Substitutions in a minibinder designed against a DUF2267 domain-containing protein

The target was a DUF2267 domain-containing protein from Desulfocurvibacter africanus.

Target sequence: MSKISPFEQALINSMDWMREVQEELDLDEQNTYECLRAVLQALRDRLPVAEAATLGGKLPMVVRGIFYGGWTPARSVDVSGEDFLGDVANMLQNADGLEADPEQVARSVLRVLGRRLPKPDLDLIAEASPAMIRELLAA

Starting binder sequence: DYEELKERLVEKFAPKFGLSPSFMRRLIEAMFEAAAARAALASGSDPRSPAPRRAGRRSLRELMEQAA

Modelled complex:
């Protein structure tokens, strides 16, 4: 039995996802992690609970853990899409030494998400998203 | 226990992925978050409740033990 364990496979799948984002951003792994967290959590907070849970179930395990971190789904999501990049910027400012354009960060993370999510799931998420995020997912 | 198992997996897998031990630890800790949230969502409970996380922690622990 020389198969890769399910634990190691979950790491491999997550790293493939994160490495793709890292290559687009040209950042080290710690800063890539922070960018991923900023965008995914800002997106999560702007989705209805059911759609956010559906998206989380489609993410590799590490990325899923990032997406769910600190989530309070019982609170109704009542933030405008216009604050999305502002929230991303605020989260990036909290990361030491990270200087990255929030719009470029969001575009890169969402582009990778769009490439890796099955089309029906991507359509579901886009339809549930505020217009700005929907446009970024379509790019 | 949980912390000992986590540190063994950090030691085993950080070099395999070419990552620092601290970054591998972040990755493994994120996997714990996913497992805890999955258990809460599967039970239909509020993810903020500590009670629903038991099932998810068990499943992840089993995977970790197999990999160690």
């Amino acid at each position: 039995m020389s198969k890769i364990s399910p634990f190691e496979q979950a790491l491999i799948n997550s790293m493939d996802w994160m490495r793709e984002v890292q290559e687009e951003l040209d950042l080290d792994e710690q800063n890539t992690y922070e960018c991923l967290r900023a965008v995914l959590q800002a997106l999560r907070d702007r989705l209805p609970v059911a759609e956010a849970a559906t998206l989380g179930g489609k993410l590799p395990m590490v990325v899923r853990g990032i997406f769910y971190g600190g989530w309070t789904p019982a609170r109704s999501v009542d933030v405008s899409g216009e604050d999305f990049l502002g929230d991303v910027a605020n989260m990036l400012q909290n990361a030491d030494g990270l200087e990255a354009d929030p719009e470029q960060v969001a575009r890169s993370v969402l582009r990778v998400l769009g490439r890796r999510l099955p089309k029906p799931d991507l359509d579901l998420i886009a339809e549930a998203s505020p217009a700005m995020i929907r446009e970024l997912l379509a790019a | 226990d949980y912390e000992e198992l986590k540190e063994r997996l950090v030691e085993k897998f950080a070099p395999k992925f070419g990552l620092s031990p601290s970054f591998m630890r972040r990755l493994i800790e994120a996997m714990f978050e996913a497992a805890a949230a999955r258990a809460a969502l599967a039970s239909g409970s509020d993810p903020r409740s500590p009670a629903p996380r038991r099932a998810g922690r068990r499943s992840l622990r089993e995977l970790m033990e197999q990999a160690a």

All structures and binding outcomes below were computed rather than measured.

The E33A variant was predicted to bind about as well as the running best, initially the starting design, which was retained. Binder Glu33, in helix 2, had rested against target Gly65, which alanine only grazed. That contact apparently contributed little.

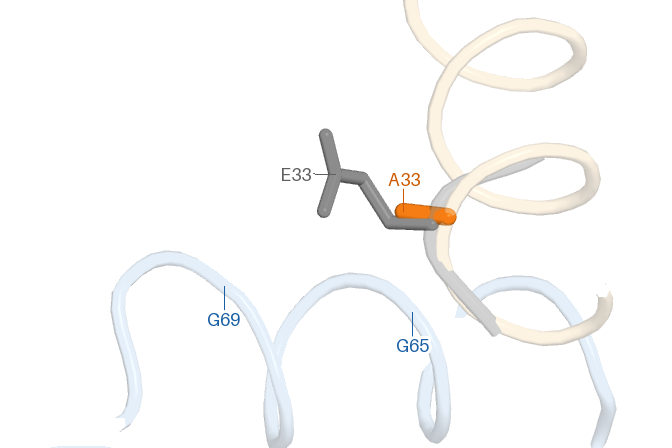
E33A near target Gly65 and Gly69, with the old side chain gray, the new one orange and target residues blue. Only one of the repeated predictions is pictured each time, with dashes for its possible hydrogen bonds; the discussion ignores those that don't recur across predictions.

Against the running best, the L41M variant tied on predicted affinity and was not kept. Further along helix 2, binder Leu41 had packed against target Tyr68. The flexible methionine preserved this contact and also reached target Ala53, without evident benefit.

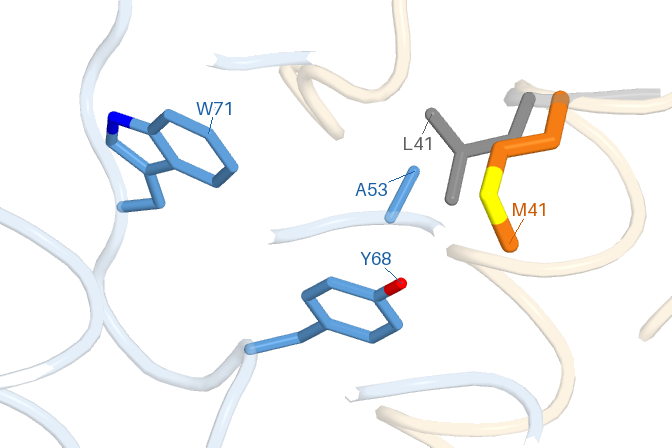
L41M near target Ala53, Tyr68 and Trp71.

Taken alone, F17I was expected to weaken binding and was discarded. Binder Phe17, in helix 1, had covered target Leu11, Ile12 and Met15, whereas isoleucine just brushed Ile12. The shorter, branched side chain probably could not span this hydrophobic patch.

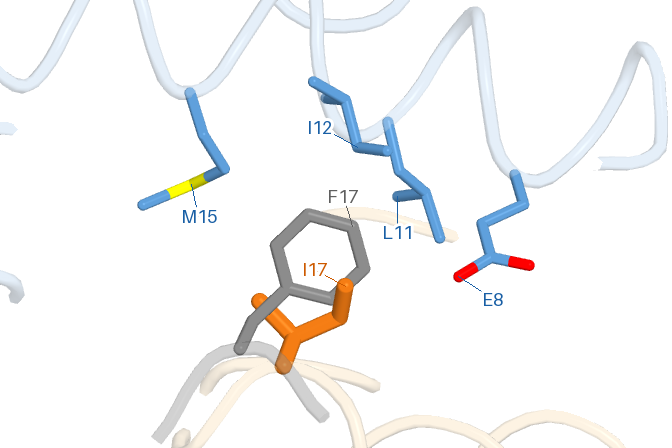
F17I near target Glu8, Leu11, Ile12 and Met15.

M24L with A34K likely made the binder much looser, and the pair was dropped. In helix 2, binder Met24 had touched target Leu11, and binder Ala34 had sat against target Met61 and Arg64. No reliable model of the variant complex emerged. A long, positive lysine might fit poorly beside that arginine, but neither substitution was tested separately.

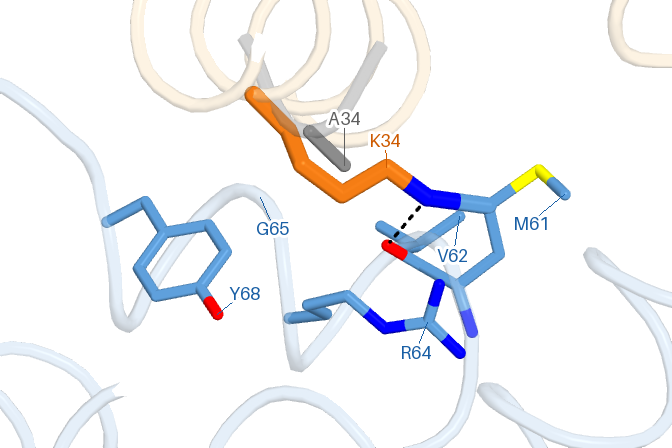
A34K near target Met61, Val62, Arg64, Gly65 and Tyr68.

When A30V and M64Y were introduced, predicted binding fell sharply, and neither was kept. Binder Val30, in helix 2, retained alanine's contacts with target Val62 and Gly65 and added Ile66. In helix 3, binder Met64 had packed against target Phe7, but tyrosine found no stable partner. Binder Arg38 also came near the like charge of target Arg64. Crowding at position 30 or lost cover over Phe7 could each have been responsible.

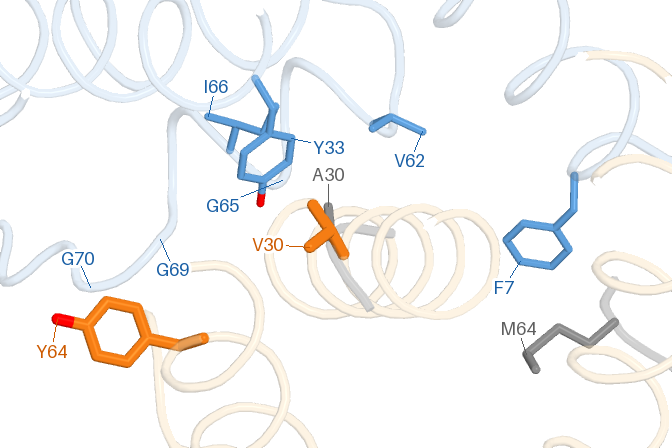
A30V and M64Y near target Phe7, Val62, Gly65 and Ile66.

The variant with R38E and L63M was predicted to bind more avidly and became the running best. Binder Arg38, in helix 2, had lacked a stable partner, whereas glutamate formed a salt bridge with target Arg64. In helix 3, binder Met63 kept leucine's contact with target Pro6 and extended to Phe7. Both complementary charge and added hydrophobic packing were plausible contributors.

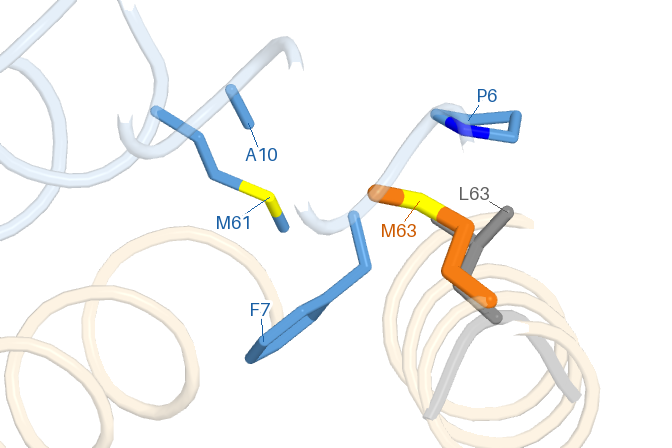
L63M near target Pro6, Phe7, Ala10 and Met61.

Against the running best, the E62R variant won on predicted affinity by a wide margin and was carried forward. Neither glutamate nor arginine at this helix 3 position touched the target consistently, so direct contacts did not explain the gain. Elsewhere, binder Leu41, Pro47 and Arg48 gained contacts with target Ala53, Pro73 and Thr72, respectively, while binder Leu60 left target Met61. The charge reversal may have acted indirectly, through the binder's conformation or overall charge.

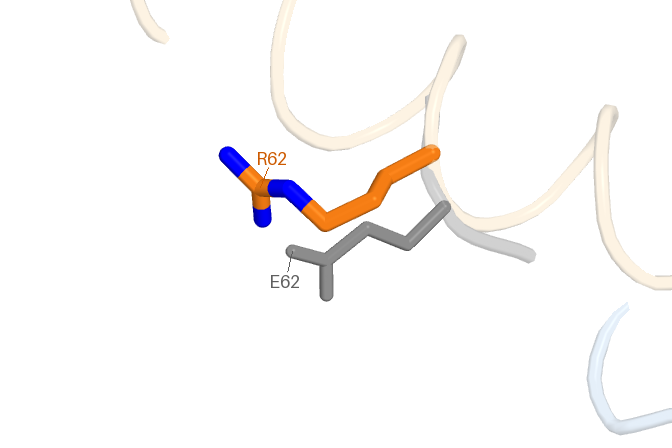
E62R, with no target residue close enough to be drawn.

Taken together, R26K and M31E were expected to weaken binding greatly and were discarded. In helix 2, binder Lys26 preserved arginine's hydrogen bond to target Gln30, packing on Tyr33 and salt bridge with Glu34, while avoiding the like charge of Arg37. Binder Glu31 lay against target Phe7, Met61 and Val62, as methionine had. Burying a carboxylate among these nonpolar residues was the likelier cost, although it was not isolated.

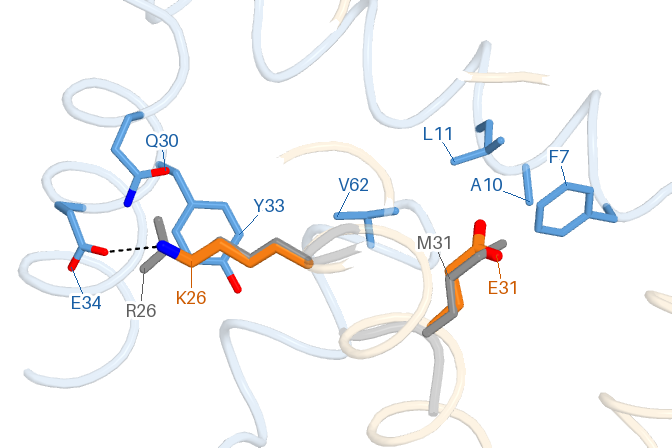
R26K and M31E near target Phe7, Gln30, Tyr33, Glu34 and Val62.

F23M with E38I likely made the binder looser, and the running best stood. Binder Met23, in helix 2, touched target Glu29, Gln30 and Tyr33 as phenylalanine had, but without a broad aromatic face. Binder Ile38 still packed against target Arg64 but could not form glutamate's salt bridge. Either loss might have mattered.

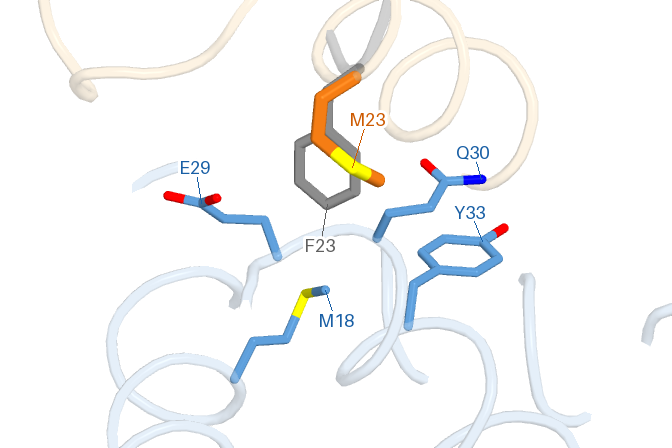
F23M near target Met18, Glu29, Gln30 and Tyr33.

Introducing L19M and F23M lowered predicted binding, and the pair was dropped. Binder Met19, in the loop between helices 1 and 2, kept leucine's contacts with target Met15 and Glu29, and binder Met23 again kept phenylalanine's partners. The decline in both F23M variants suggested that the ring was useful, although each carried a second substitution.

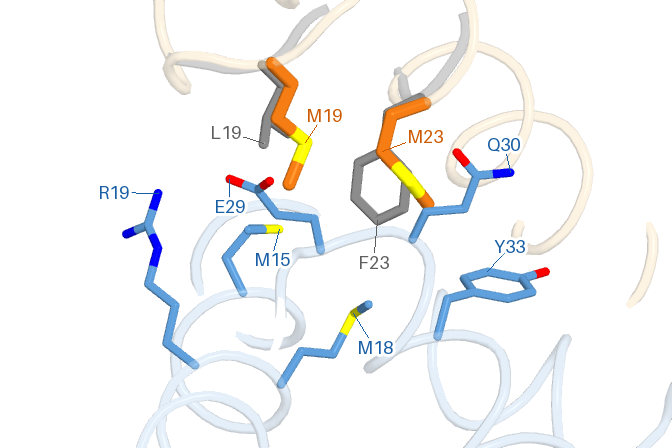
L19M and F23M near target Met15, Glu29, Gln30 and Tyr33.

The variant with E33L and L41F was predicted to bind far less avidly and was not kept. Binder Leu33 touched target Gly65 as glutamate had. Binder Phe41 retained leucine's contacts with target Tyr68 and Trp71 but lost Ala53, and the binder's following loop lost contact with target Thr72 and Pro73. The rigid ring may have displaced this loop, though a cost from Leu33 could not be excluded.

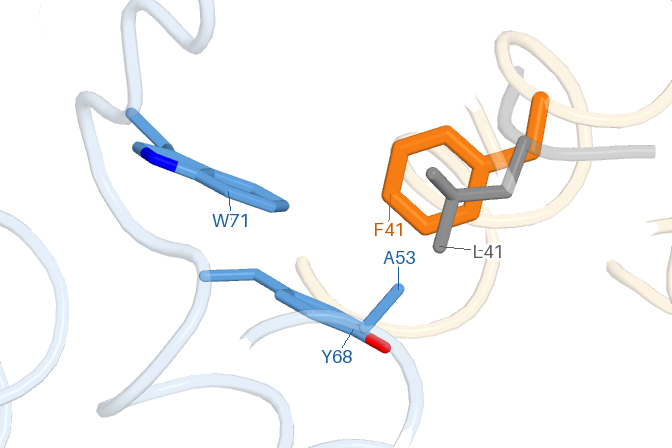
L41F near target Ala53, Tyr68 and Trp71.

Against the running best, the P47F variant tied on predicted affinity and was set aside. Binder Pro47, in the loop after helix 2, had packed against target Pro73, and phenylalanine reached Trp71 as well. Binder Arg48 meanwhile left target Thr72. This loop position appeared to tolerate extra bulk without profiting from it.

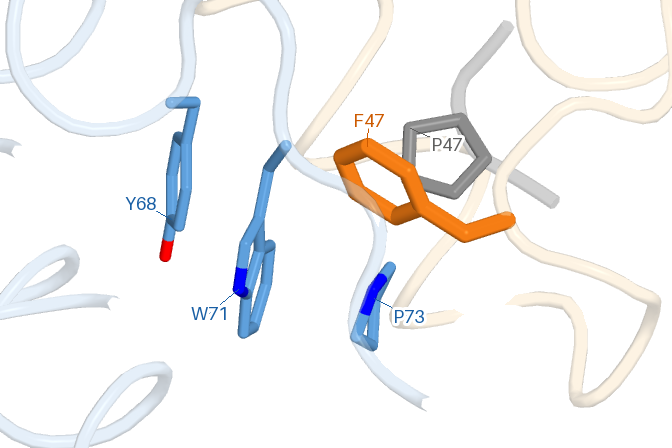
P47F near target Tyr68, Trp71 and Pro73.

Taken together, R48Q and M63L were expected to leave binding about the same and were not adopted. Binder Gln48 exchanged arginine's packing on target Thr72 for a hydrogen bond to the backbone of Trp71. Restoring binder Leu63 kept the contact with target Pro6 but gave up Phe7 and Met61. Unless the two effects cancelled, methionine was dispensable here, which would point to R38E as the source of their earlier joint gain.

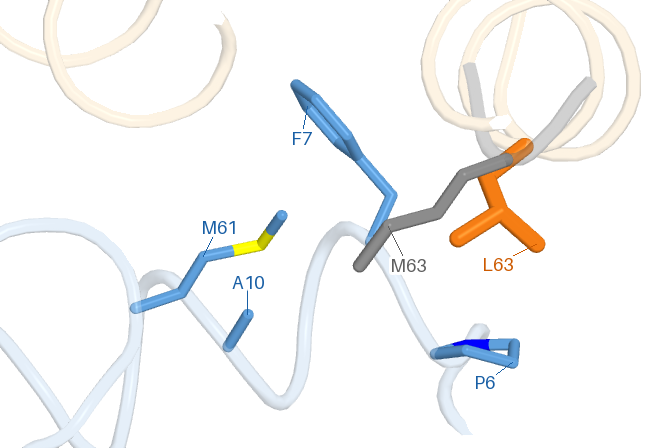
M63L near target Pro6, Phe7, Ala10 and Met61.

K16R likely made the binder neither tighter nor looser, so lysine stayed. Both side chains at this helix 1 position formed a salt bridge with target Glu8, suggesting that either positive residue would serve.

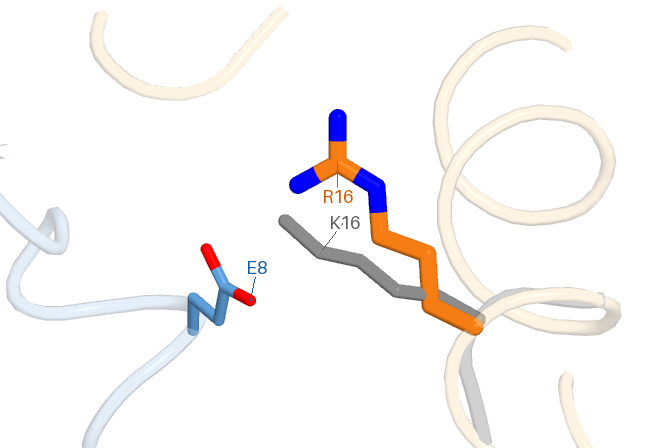
K16R near target Glu8.

When I28M was introduced, predicted binding held steady and the running best was unchanged. Binder Ile28, in helix 2, had packed against target Phe7, and methionine did likewise. The position seemed to accept either a branched or an unbranched hydrophobic side chain.

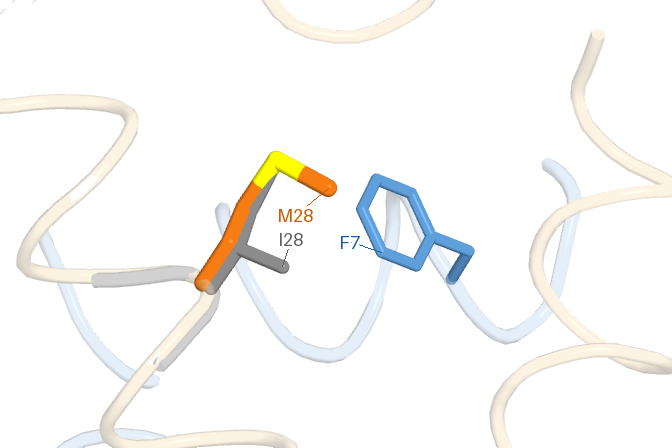
I28M near target Phe7.

The R48F variant was predicted to bind less avidly and was discarded. Binder Arg48 had rested on target Thr72, whereas phenylalanine packed against Trp71. Since glutamine had been tolerated alongside M63L, this loop position may have preferred a flexible, polar side chain to an aromatic one.

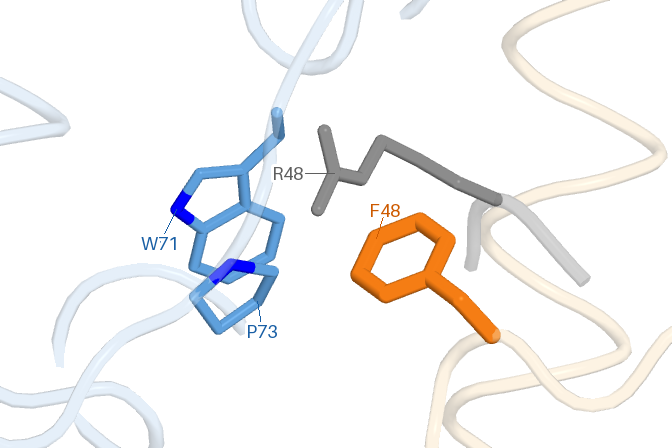
R48F near target Trp71 and Pro73, with the old binder laid onto the new pose.

Against the running best, the L19Y variant lost on predicted affinity and was not kept. Tyrosine retained binder Leu19's contacts with target Met15 and Glu29, so a change of partners there did not explain the decline. Binder Leu27 lost contact with target Leu11, perhaps because the larger ring shifted nearby packing.

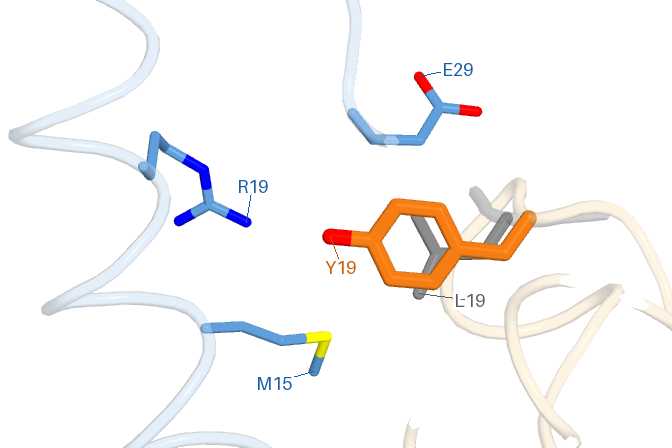
L19Y near target Met15, Arg19 and Glu29.

The best design overall carried R38E, E62R and L63M. Its interface was modelled with confidence, and it was predicted to bind far more tightly than the starting design.

Final binder sequence: DYEELKERLVEKFAPKFGLSPSFMRRLIEAMFEAAAAEAALASGSDPRSPAPRRAGRRSLRRMMEQAA

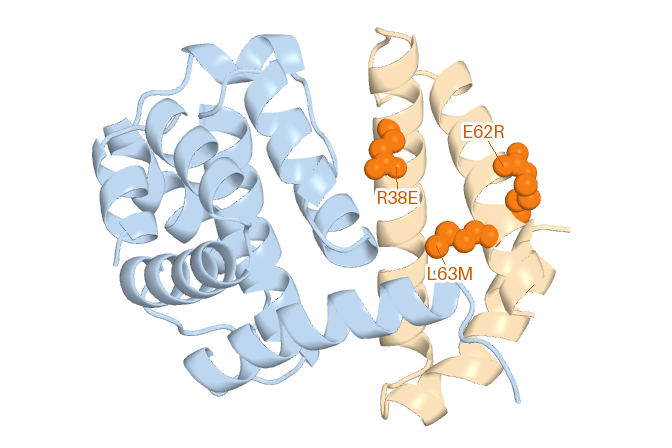
The final complex, with the target pale blue, the binder pale orange and side chains that differ from the start as orange spheres.

The predictions favored hydrophobic cover over target Phe7, Leu11, Met15, Met61 and Val62, supplied chiefly by binder Phe13, Phe17, Leu27, Ile28, Met31 and Met64. Single substitutions supported a large aromatic residue at binder position 17, leucine over tyrosine at 19, arginine over phenylalanine at 48 and, most strongly, arginine over glutamate at 62, despite its lack of direct contact. Paired substitutions more tentatively supported phenylalanine at 23, small residues at 30 and 34, methionine at 31 and 64, and an aliphatic residue at 41.

Around this core, the models favored complementary charges, with binder Glu38 opposite target Arg64, lysine or arginine at binder position 16 opposite target Glu8, and binder Arg26 opposite target Glu34. The apparent things to avoid were charge buried in the hydrophobic core, added bulk where helix 2 lay close to the target, and loss of the aromatic rings at binder positions 17 and 23.